Sequential edits to a minibinder against the flagellar protein FliJ

The target is the flagellar FliJ protein from Gammaproteobacteria.

Target sequence: MTPATPRLQRIADLQQRARDRAAASLVTARKGVQVAQGQLSELQRYAEEYDARPLAQSVWQIQARRAFAERLSAARQQQQQRIARAERQALQAQLDFQRAHTQAQSLSRAAERQRQQLQHDRDRRQQASDDDRSLGTVVAWAAGG

Starting binder sequence: MTISEELDDQLKEFEEFFQKFLKKLSKSSDPEEVKQMKKIFKAAIKDFKKIAKEVRKEEKKEK

Structure prediction before any mutation:
Amino acid sequence: MTPATPRLQRIADLQQRARDRAAASLVTARKGVQVAQGQLSELQRYAEEYDARPLAQSVWQIQARRAFAERLSAARQQQQQRIARAERQALQAQLDFQRAHTQAQSLSRAAERQRQQLQHDRDRRQQASDDDRSLGTVVAWAAGG
Amino acid sequence: MTISEELDDQLKEFEEFFQKFLKKLSKSSDPEEVKQMKKIFKAAIKDFKKIAKEVRKEEKKEK
Repeated sequence: MTPATPRLQRIADLQQRARDRAAASLVTARKGVQVAQGQLSELQRYAEEYDARPLAQSVWQIQARRAFAERLSAARQQQQQRIARAERQALQAQLDFQRAHTQAQSLSRAAERQRQQLQHDRDRRQQASDDDRSLGTVVAWAAGG
Repeated sequence: MTISEELDDQLKEFEEFFQKFLKKLSKSSDPEEVKQMKKIFKAAIKDFKKIAKEVRKEEKKEK
């Protein structure tokens, strides 16, 4: 049984999947920021269109416009707070991805080094066995040195 | 067109915008954020209706 090689490779594979999930979460979080920013732009455009209407002819129309503008301003402030939360989530997702990516790279490199070392050790044992069978050489020559 | 009739038209336009905006928001937002935005829009509608009621009262006094 060679559990060290399969185990390290399996751990590296699991970490690669974790890195891929973190990448997908980052994409989703960044799209969330873009969606929230677009909705703020909708509120801003509506407020601008409302303010561009012909001037009110009466005190009541002026009062209605001011009250409505104040409520639209409150809605934009609420949306700005939502954007700030989405940006913090995207930043956290970016940090999580960077950590998962570094860990996945480190484990992949370690697993590859171990695989290569085991193959190298196997080749050395095979070469030594081939040399002993082919030449029948005893290490007496080296011991004389 | 009377001032109260113009205010009713503006309220209808706002309600249409409000419904479309909330529909998009609910697809992408935490329910608490949707609830807060809905509260703001309902307050705006209430304010608008209150002004329209006062305008109708004044229009009756002038006639």

All structures and outcomes here are computed predictions, and none is a measurement of affinity.

The first mutant is E6Q+F48L. In the starting binder, Glu6 on the first helix hydrogen-bonds to target Gln61, and Phe48 on the second only grazes target Tyr50, Ala64 and Phe68. The mutant scores above the starting design, and both edits are carried forward. Binder Gln6 keeps the hydrogen bond, Leu48 settles against target Ala64 and Phe68, and binder Phe41 gains contact with target Leu43. The smaller leucine may fit this hydrophobic patch more easily than a rigid ring, though neither edit is tested alone.

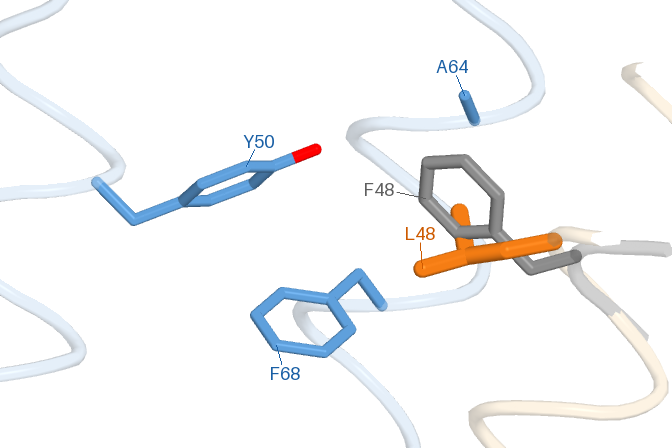
F48L is shown near target Tyr50, Ala64 and Phe68, with the old side chain in gray, the new one in orange and target residues in blue. Each close-up shows one of several predicted models, with close polar atoms joined by dashes; the discussion ignores those that don't recur across predictions.

I40Y+A44I changes the middle of the binder's second helix, where Ile40 rests on target Ala74, Ala75 and Gln78, and Ala44 on target Phe68 and Arg71. It scores far below the best design so far. Neither new residue can be placed with confidence. Both edits add bulk where the helices lie close together, so crowding is a plausible cause.

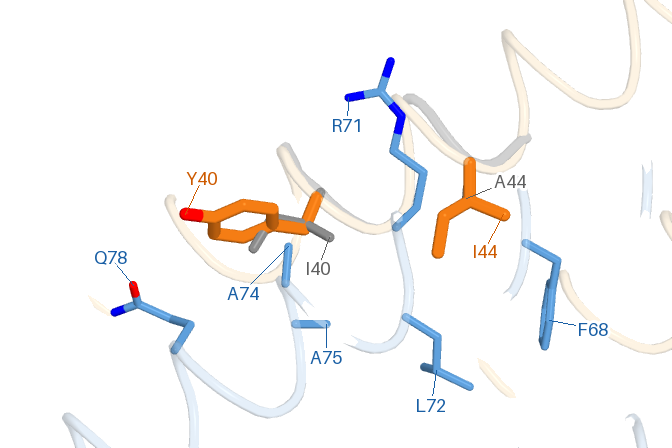
I40Y+A44I is shown with target Phe68, Arg71, Leu72, Ala74, Ala75 and Gln78.

In L25N+E33R, the edits replace binder Leu25, which brushes target Gln39, Gln79 and Arg82, and binder Glu33, which forms salt bridges with target Arg82 and Arg85. This pair scores far below the best design so far. The prediction gives no reliable arrangement to inspect. An arginine facing two target arginines would probably be repelled, and the polar asparagine, a poorer helix former than leucine, may add to the cost.

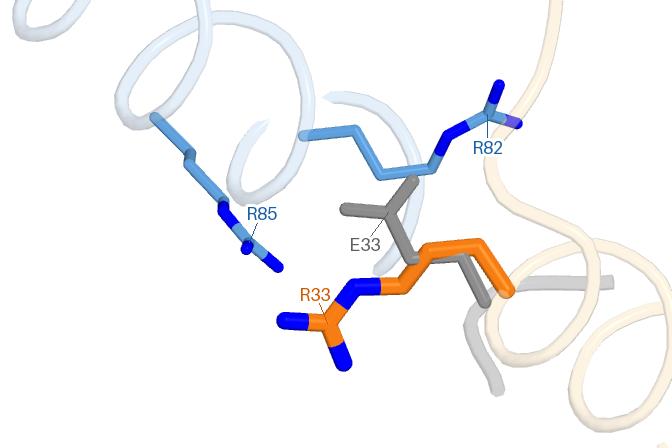
E33R is shown with target Arg82 and Arg85.

F17H+L25M alters the binder's first helix at Phe17, which lies against target Leu43 and Tyr46, and again at the loosely engaged Leu25. The result scores far below the best design so far. Binder His17 still meets target Tyr46 but not Leu43, while Met25 reaches target Arg82. Hydrogen bonds from binder Gln10 to target Tyr50 and from binder Ser28 to target Gln39 disappear. The smaller, more polar histidine probably covers the hydrophobic surface less well, although methionine may also contribute.

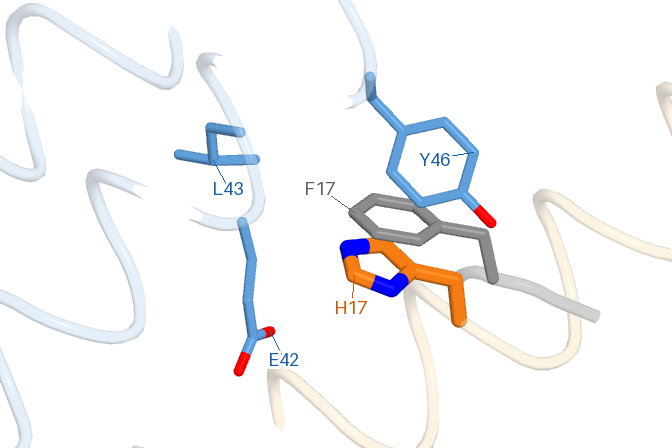
F17H is shown with target Glu42, Leu43 and Tyr46.

Binder Phe14 contacts target Tyr46 and Phe68, and binder Ala43 contacts target Arg71. The mutant that replaces them, F14Q+A43N, scores about level with the best design so far and is not kept. Gln14 retains only target Phe68, and Asn43 stays against target Arg71. Binder Phe18 now touches target Phe68 as binder Leu48 loses its packing. These changes may offset one another, and a ring at position 14 appears dispensable.

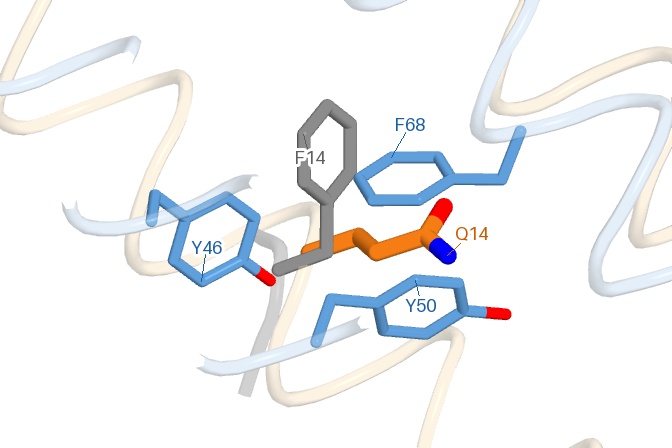
F14Q is shown with target Tyr46, Tyr50 and Phe68.

F14L+Q36L removes the same ring from beside target Tyr46 and Phe68 and replaces binder Gln36, which lies just within reach of target Gln78. It scores below the best design so far. Leu14 keeps both partners and Leu36 leans on target Gln78, but contacts are lost elsewhere, including binder Phe41 with target Leu43 and binder Ala44 with target Phe68. The local contacts do not explain the drop, which may reflect a small shift in how the helices sit.

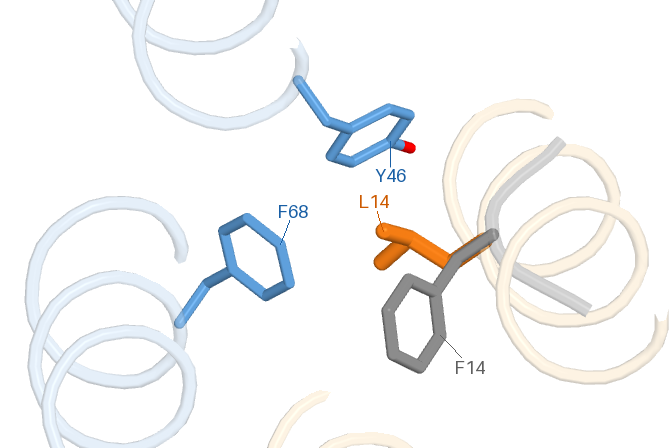
F14L is shown with target Tyr46 and Phe68.

Q6E+I51M restores glutamate at binder position 6, the hydrogen-bond partner of target Gln61, and replaces binder Ile51, which sits against target Gln63 and Ala64. This mutant scores far below the best design so far. Both new residues keep the old partners, and binder Leu48 loses touch with target Ala64. So small a change in contacts does not account for so large a fall.

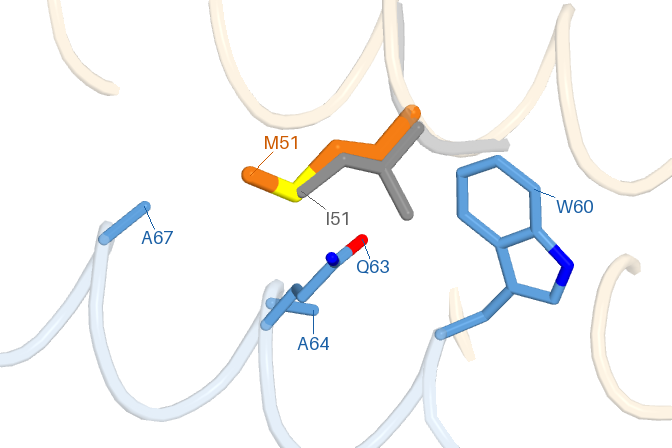
I51M is shown with target Trp60, Gln63, Ala64 and Ala67.

F17K+E58K puts lysines in place of binder Phe17, on target Leu43 and Tyr46, and binder Glu58, on target Trp60. Together they score below the best design so far. Lys17 forms a salt bridge with target Glu49 and both packs against and makes a backbone hydrogen bond with target Tyr46, but it leaves target Leu43. Lys58 hardly reaches target Trp60. The added polar contacts apparently fail to repay the lost packing.

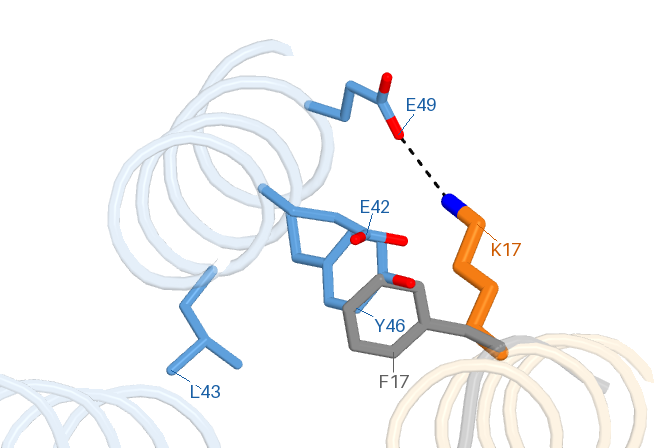
F17K is shown with target Glu42, Leu43, Tyr46 and Glu49.

F17Y+E33V adds a hydroxyl to the binder ring that covers target Leu43 and Tyr46, and removes the carboxylate paired with target Arg82 and Arg85. The mutant scores far below the best design so far, and its placement on the target is uncertain. Valine cannot form salt bridges, which is one likely cost, but the tyrosine may matter as well.

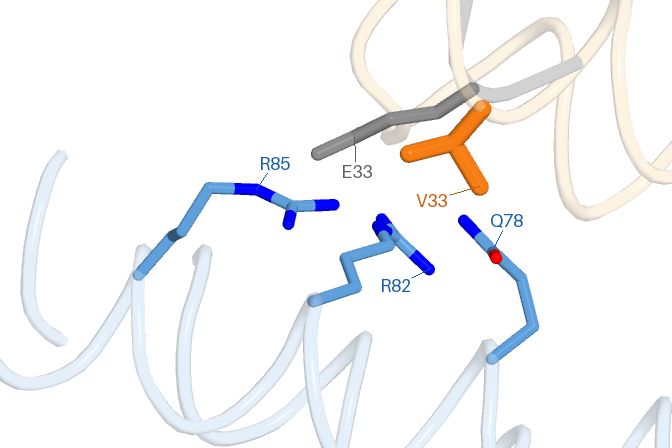
E33V is shown with target Gln78, Arg82 and Arg85, with the mutant laid onto the earlier design's pose.

F17Y+A43W combines that same edit beside target Leu43 and Tyr46 with a change at binder Ala43, a neighbor of target Arg71. It too scores far below the best design so far. Tyr17 keeps target Tyr46 and hydrogen-bonds to the backbone of target Glu42, but loses target Leu43, while Trp43 lies on target Arg71. Binder Gln10 also parts from target Tyr50. Every replacement of Phe17 that can be placed gives up target Leu43, which suggests that this contact matters, although each comes with a second edit.

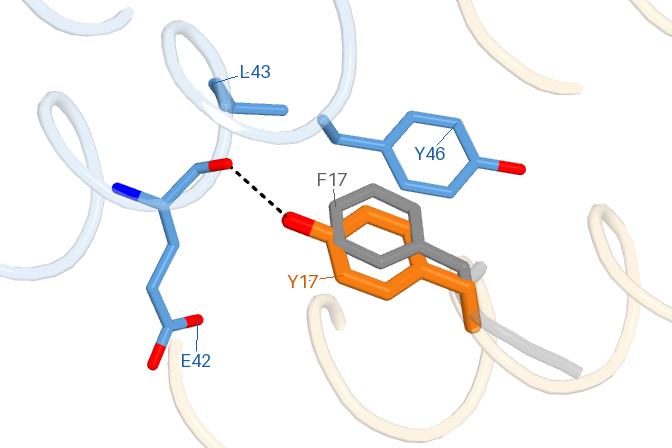
F17Y is shown with target Glu42, Leu43 and Tyr46.

A44E+D47S moves a negative charge along the binder's second helix, from Asp47, which forms a salt bridge with target Arg71, to the site of Ala44, against target Phe68 and Arg71. The combination scores far below the best design so far. No dependable model of the complex emerges. The salt bridge is presumably lost, and glutamate, like isoleucine earlier, may be too large for position 44.

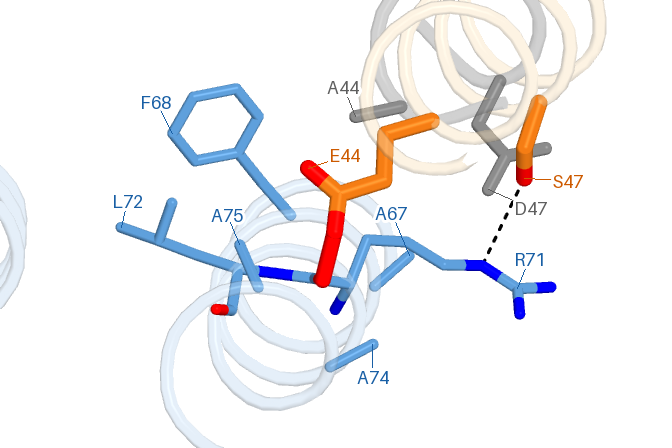
A44E+D47S is shown with target Ala67, Phe68, Arg71, Leu72, Ala74 and Ala75.

K24P+Q36Y replaces binder Lys24, the salt-bridge partner of target Glu42, and binder Gln36, which skims target Gln78. It scores far below the best design so far. Tyr36 rests on target Gln78, but Pro24 only brushes target Gln39, and binder Ser28 loses its hydrogen bond to target Gln39 and its backbone hydrogen bond with target Arg82. Besides removing the charge pair, proline probably distorts the end of the first helix, since it has no amide hydrogen to donate.

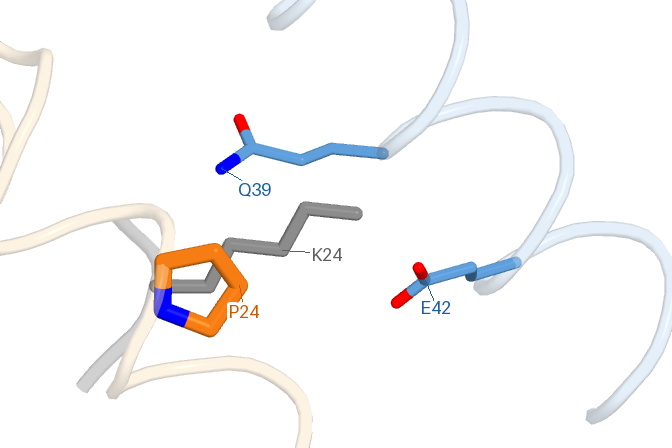
K24P is shown with target Gln39 and Glu42.

S28F+E33Q affects a polar cluster in which binder Ser28 hydrogen-bonds to target Gln39 and Arg82, and binder Glu33 pairs with target Arg82 and Arg85. These edits score far below the best design so far. Phe28 trades the hydrogen bonds for contact with target Val35. Gln33 hydrogen-bonds to target Arg82 but makes no salt bridge and no longer meets target Arg85. Hydrophobic contact and a neutral amide seem poor substitutes for the original network.

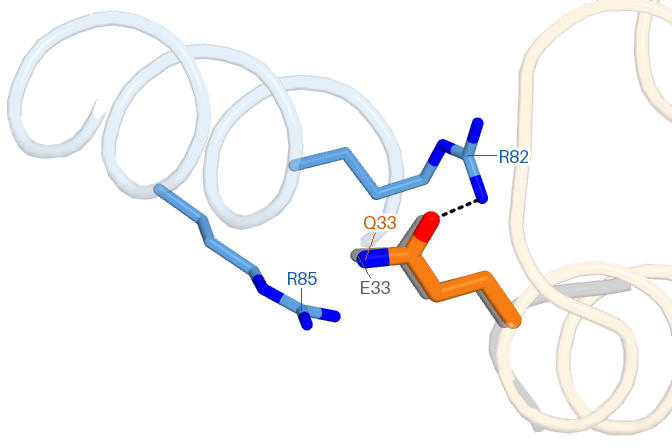
E33Q is shown with target Arg82 and Arg85.

In Q36Y+F41S, the residues replaced are binder Gln36, at the edge of target Gln78, and binder Phe41, against target Leu43. The mutant scores far below the best design so far. Tyr36 again lies on target Gln78, whereas Ser41 has no stable target contact, and binder Gln10 loses target Tyr50. Removing the ring may loosen both the interface and the binder's own core. However, both mutants carrying Tyr36 fare badly, so the cause cannot be assigned to serine alone.

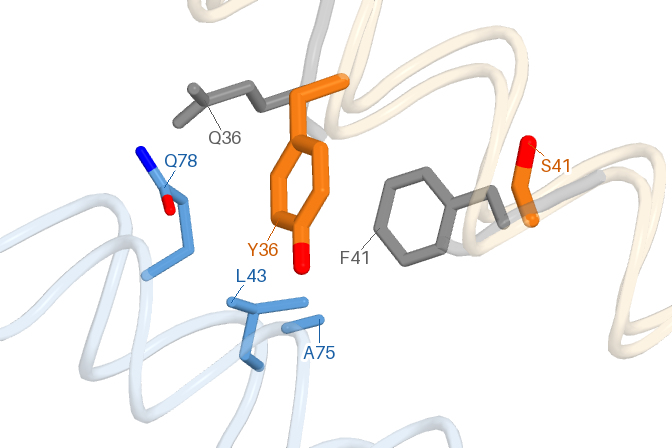
Q36Y+F41S is shown with target Leu43, Ala75 and Gln78.

F14A+V55Q changes binder Phe14, which touches target Tyr46 and Phe68, and binder Val55, which touches target Trp60 near the end of the second helix. This mutant scores above the best design so far, and both edits are carried forward. Ala14 keeps contact with target Phe68, and Gln55 stays on target Trp60 while adding a hydrogen bond to Ser58 in a target loop. Binder Ile3 now reaches target Gln57 and Ser58, and binder Leu7 reaches target Gln61, although binder Glu58 leaves target Trp60. The shorter side chain and the new hydrogen bond may together draw this end of the binder toward the loop.

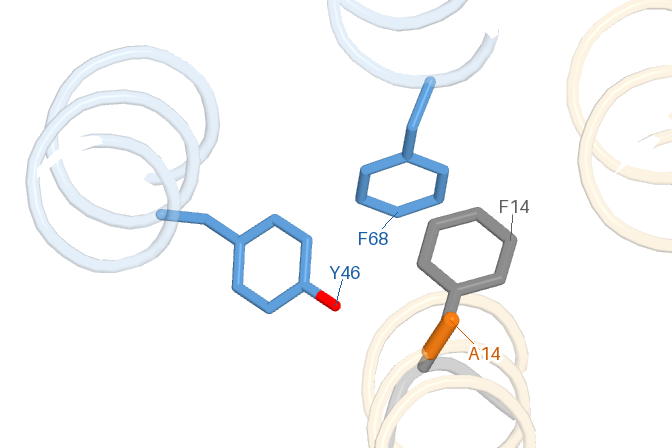
F14A is shown with target Tyr46 and Phe68.

Q10D+S28T replaces binder Gln10, which hydrogen-bonds to target Tyr50 and lies against it and Arg53, and binder Ser28, which hydrogen-bonds to target Gln39 and Arg82. It scores on a par with the best design so far and is not adopted. Asp10 exchanges target Tyr50 for a salt bridge with target Arg53, possibly an even trade. Thr28 keeps the hydrogen bonds and adds contact with target Val35, consistent with a small hydroxyl side chain suiting this site.

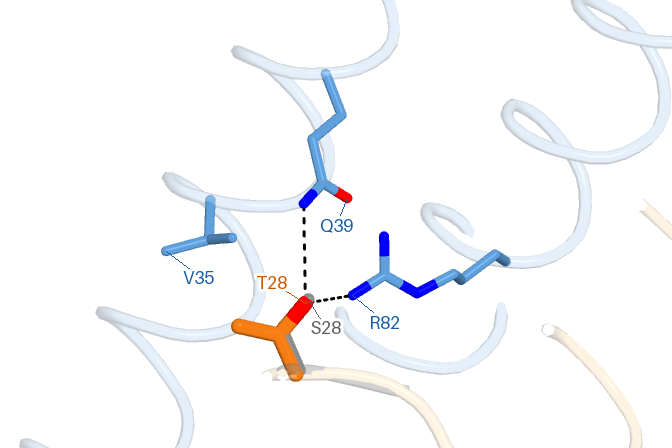
S28T is shown with target Val35, Gln39 and Arg82.

E33D+E54K shortens binder Glu33, the partner of target Arg82 and Arg85, and reverses the charge of binder Glu54, which rests on target Trp60. The mutant scores about the same as the best design so far, which stays unchanged. Asp33 touches target Arg82 and keeps the salt bridge with target Arg85, and Lys54 remains on target Trp60. Charge seems to matter more than length at position 33, whereas position 54 probably packs through its aliphatic portion.

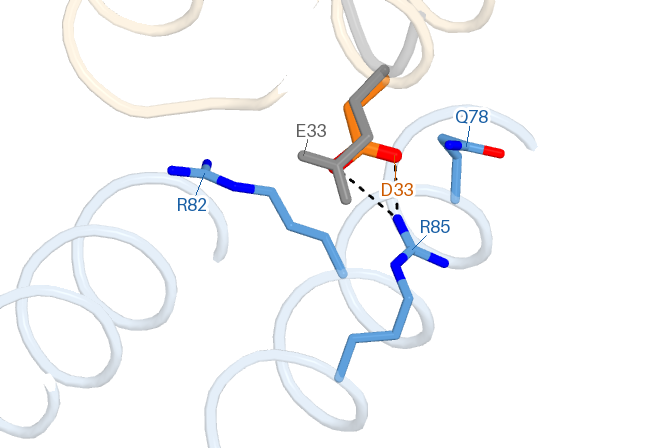
E33D is shown with target Gln78, Arg82 and Arg85.

The best design overall is E6Q+F14A+F48L+V55Q. It scores far above the starting design, and its interface is predicted with confidence.

Final binder sequence: MTISEQLDDQLKEAEEFFQKFLKKLSKSSDPEEVKQMKKIFKAAIKDLKKIAKEQRKEEKKEK

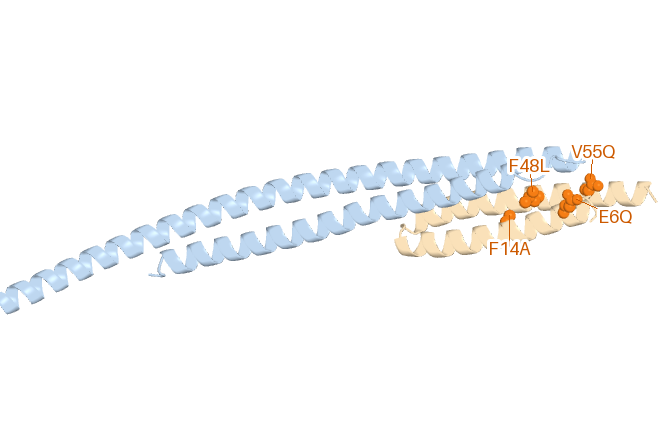
The final complex is shown with the target in pale blue, the binder in pale orange and the side chains changed by E6Q+F14A+F48L+V55Q as orange spheres.

The predictions favor a binder with a hydrophobic center and polar anchors around it, although paired edits make each single-position preference an inference. Binder Phe17 covers target Leu43 and Tyr46, supported by binder Phe21 and perhaps Phe41, and binder Phe18 meets target Phe68 and Leu72. Along the binder's second helix, Ile40, Ala44, Leu48 and Ile51 supply compact aliphatic packing. Position 14 needs no ring, and alanine there scores well alongside Gln55, which reaches target Ser58 and Trp60. Nearby, binder Gln6 hydrogen-bonds to target Gln61.

The favored polar anchors are an acidic residue at position 33 facing target Arg82 and Arg85, serine or threonine at 28 for target Gln39 and Arg82, Asp47 for target Arg71, and Lys24 for target Glu42. Positions 10 and 54 appear more tolerant. The predictions disfavor more polar replacements for Phe17 or Phe41, added bulk at positions 40 and 44, a neutral or positive residue at 33, and proline at 24. Leucine or tyrosine at 36 and methionine at 51 occur only in lower-scoring mutants, even though each packs against the target.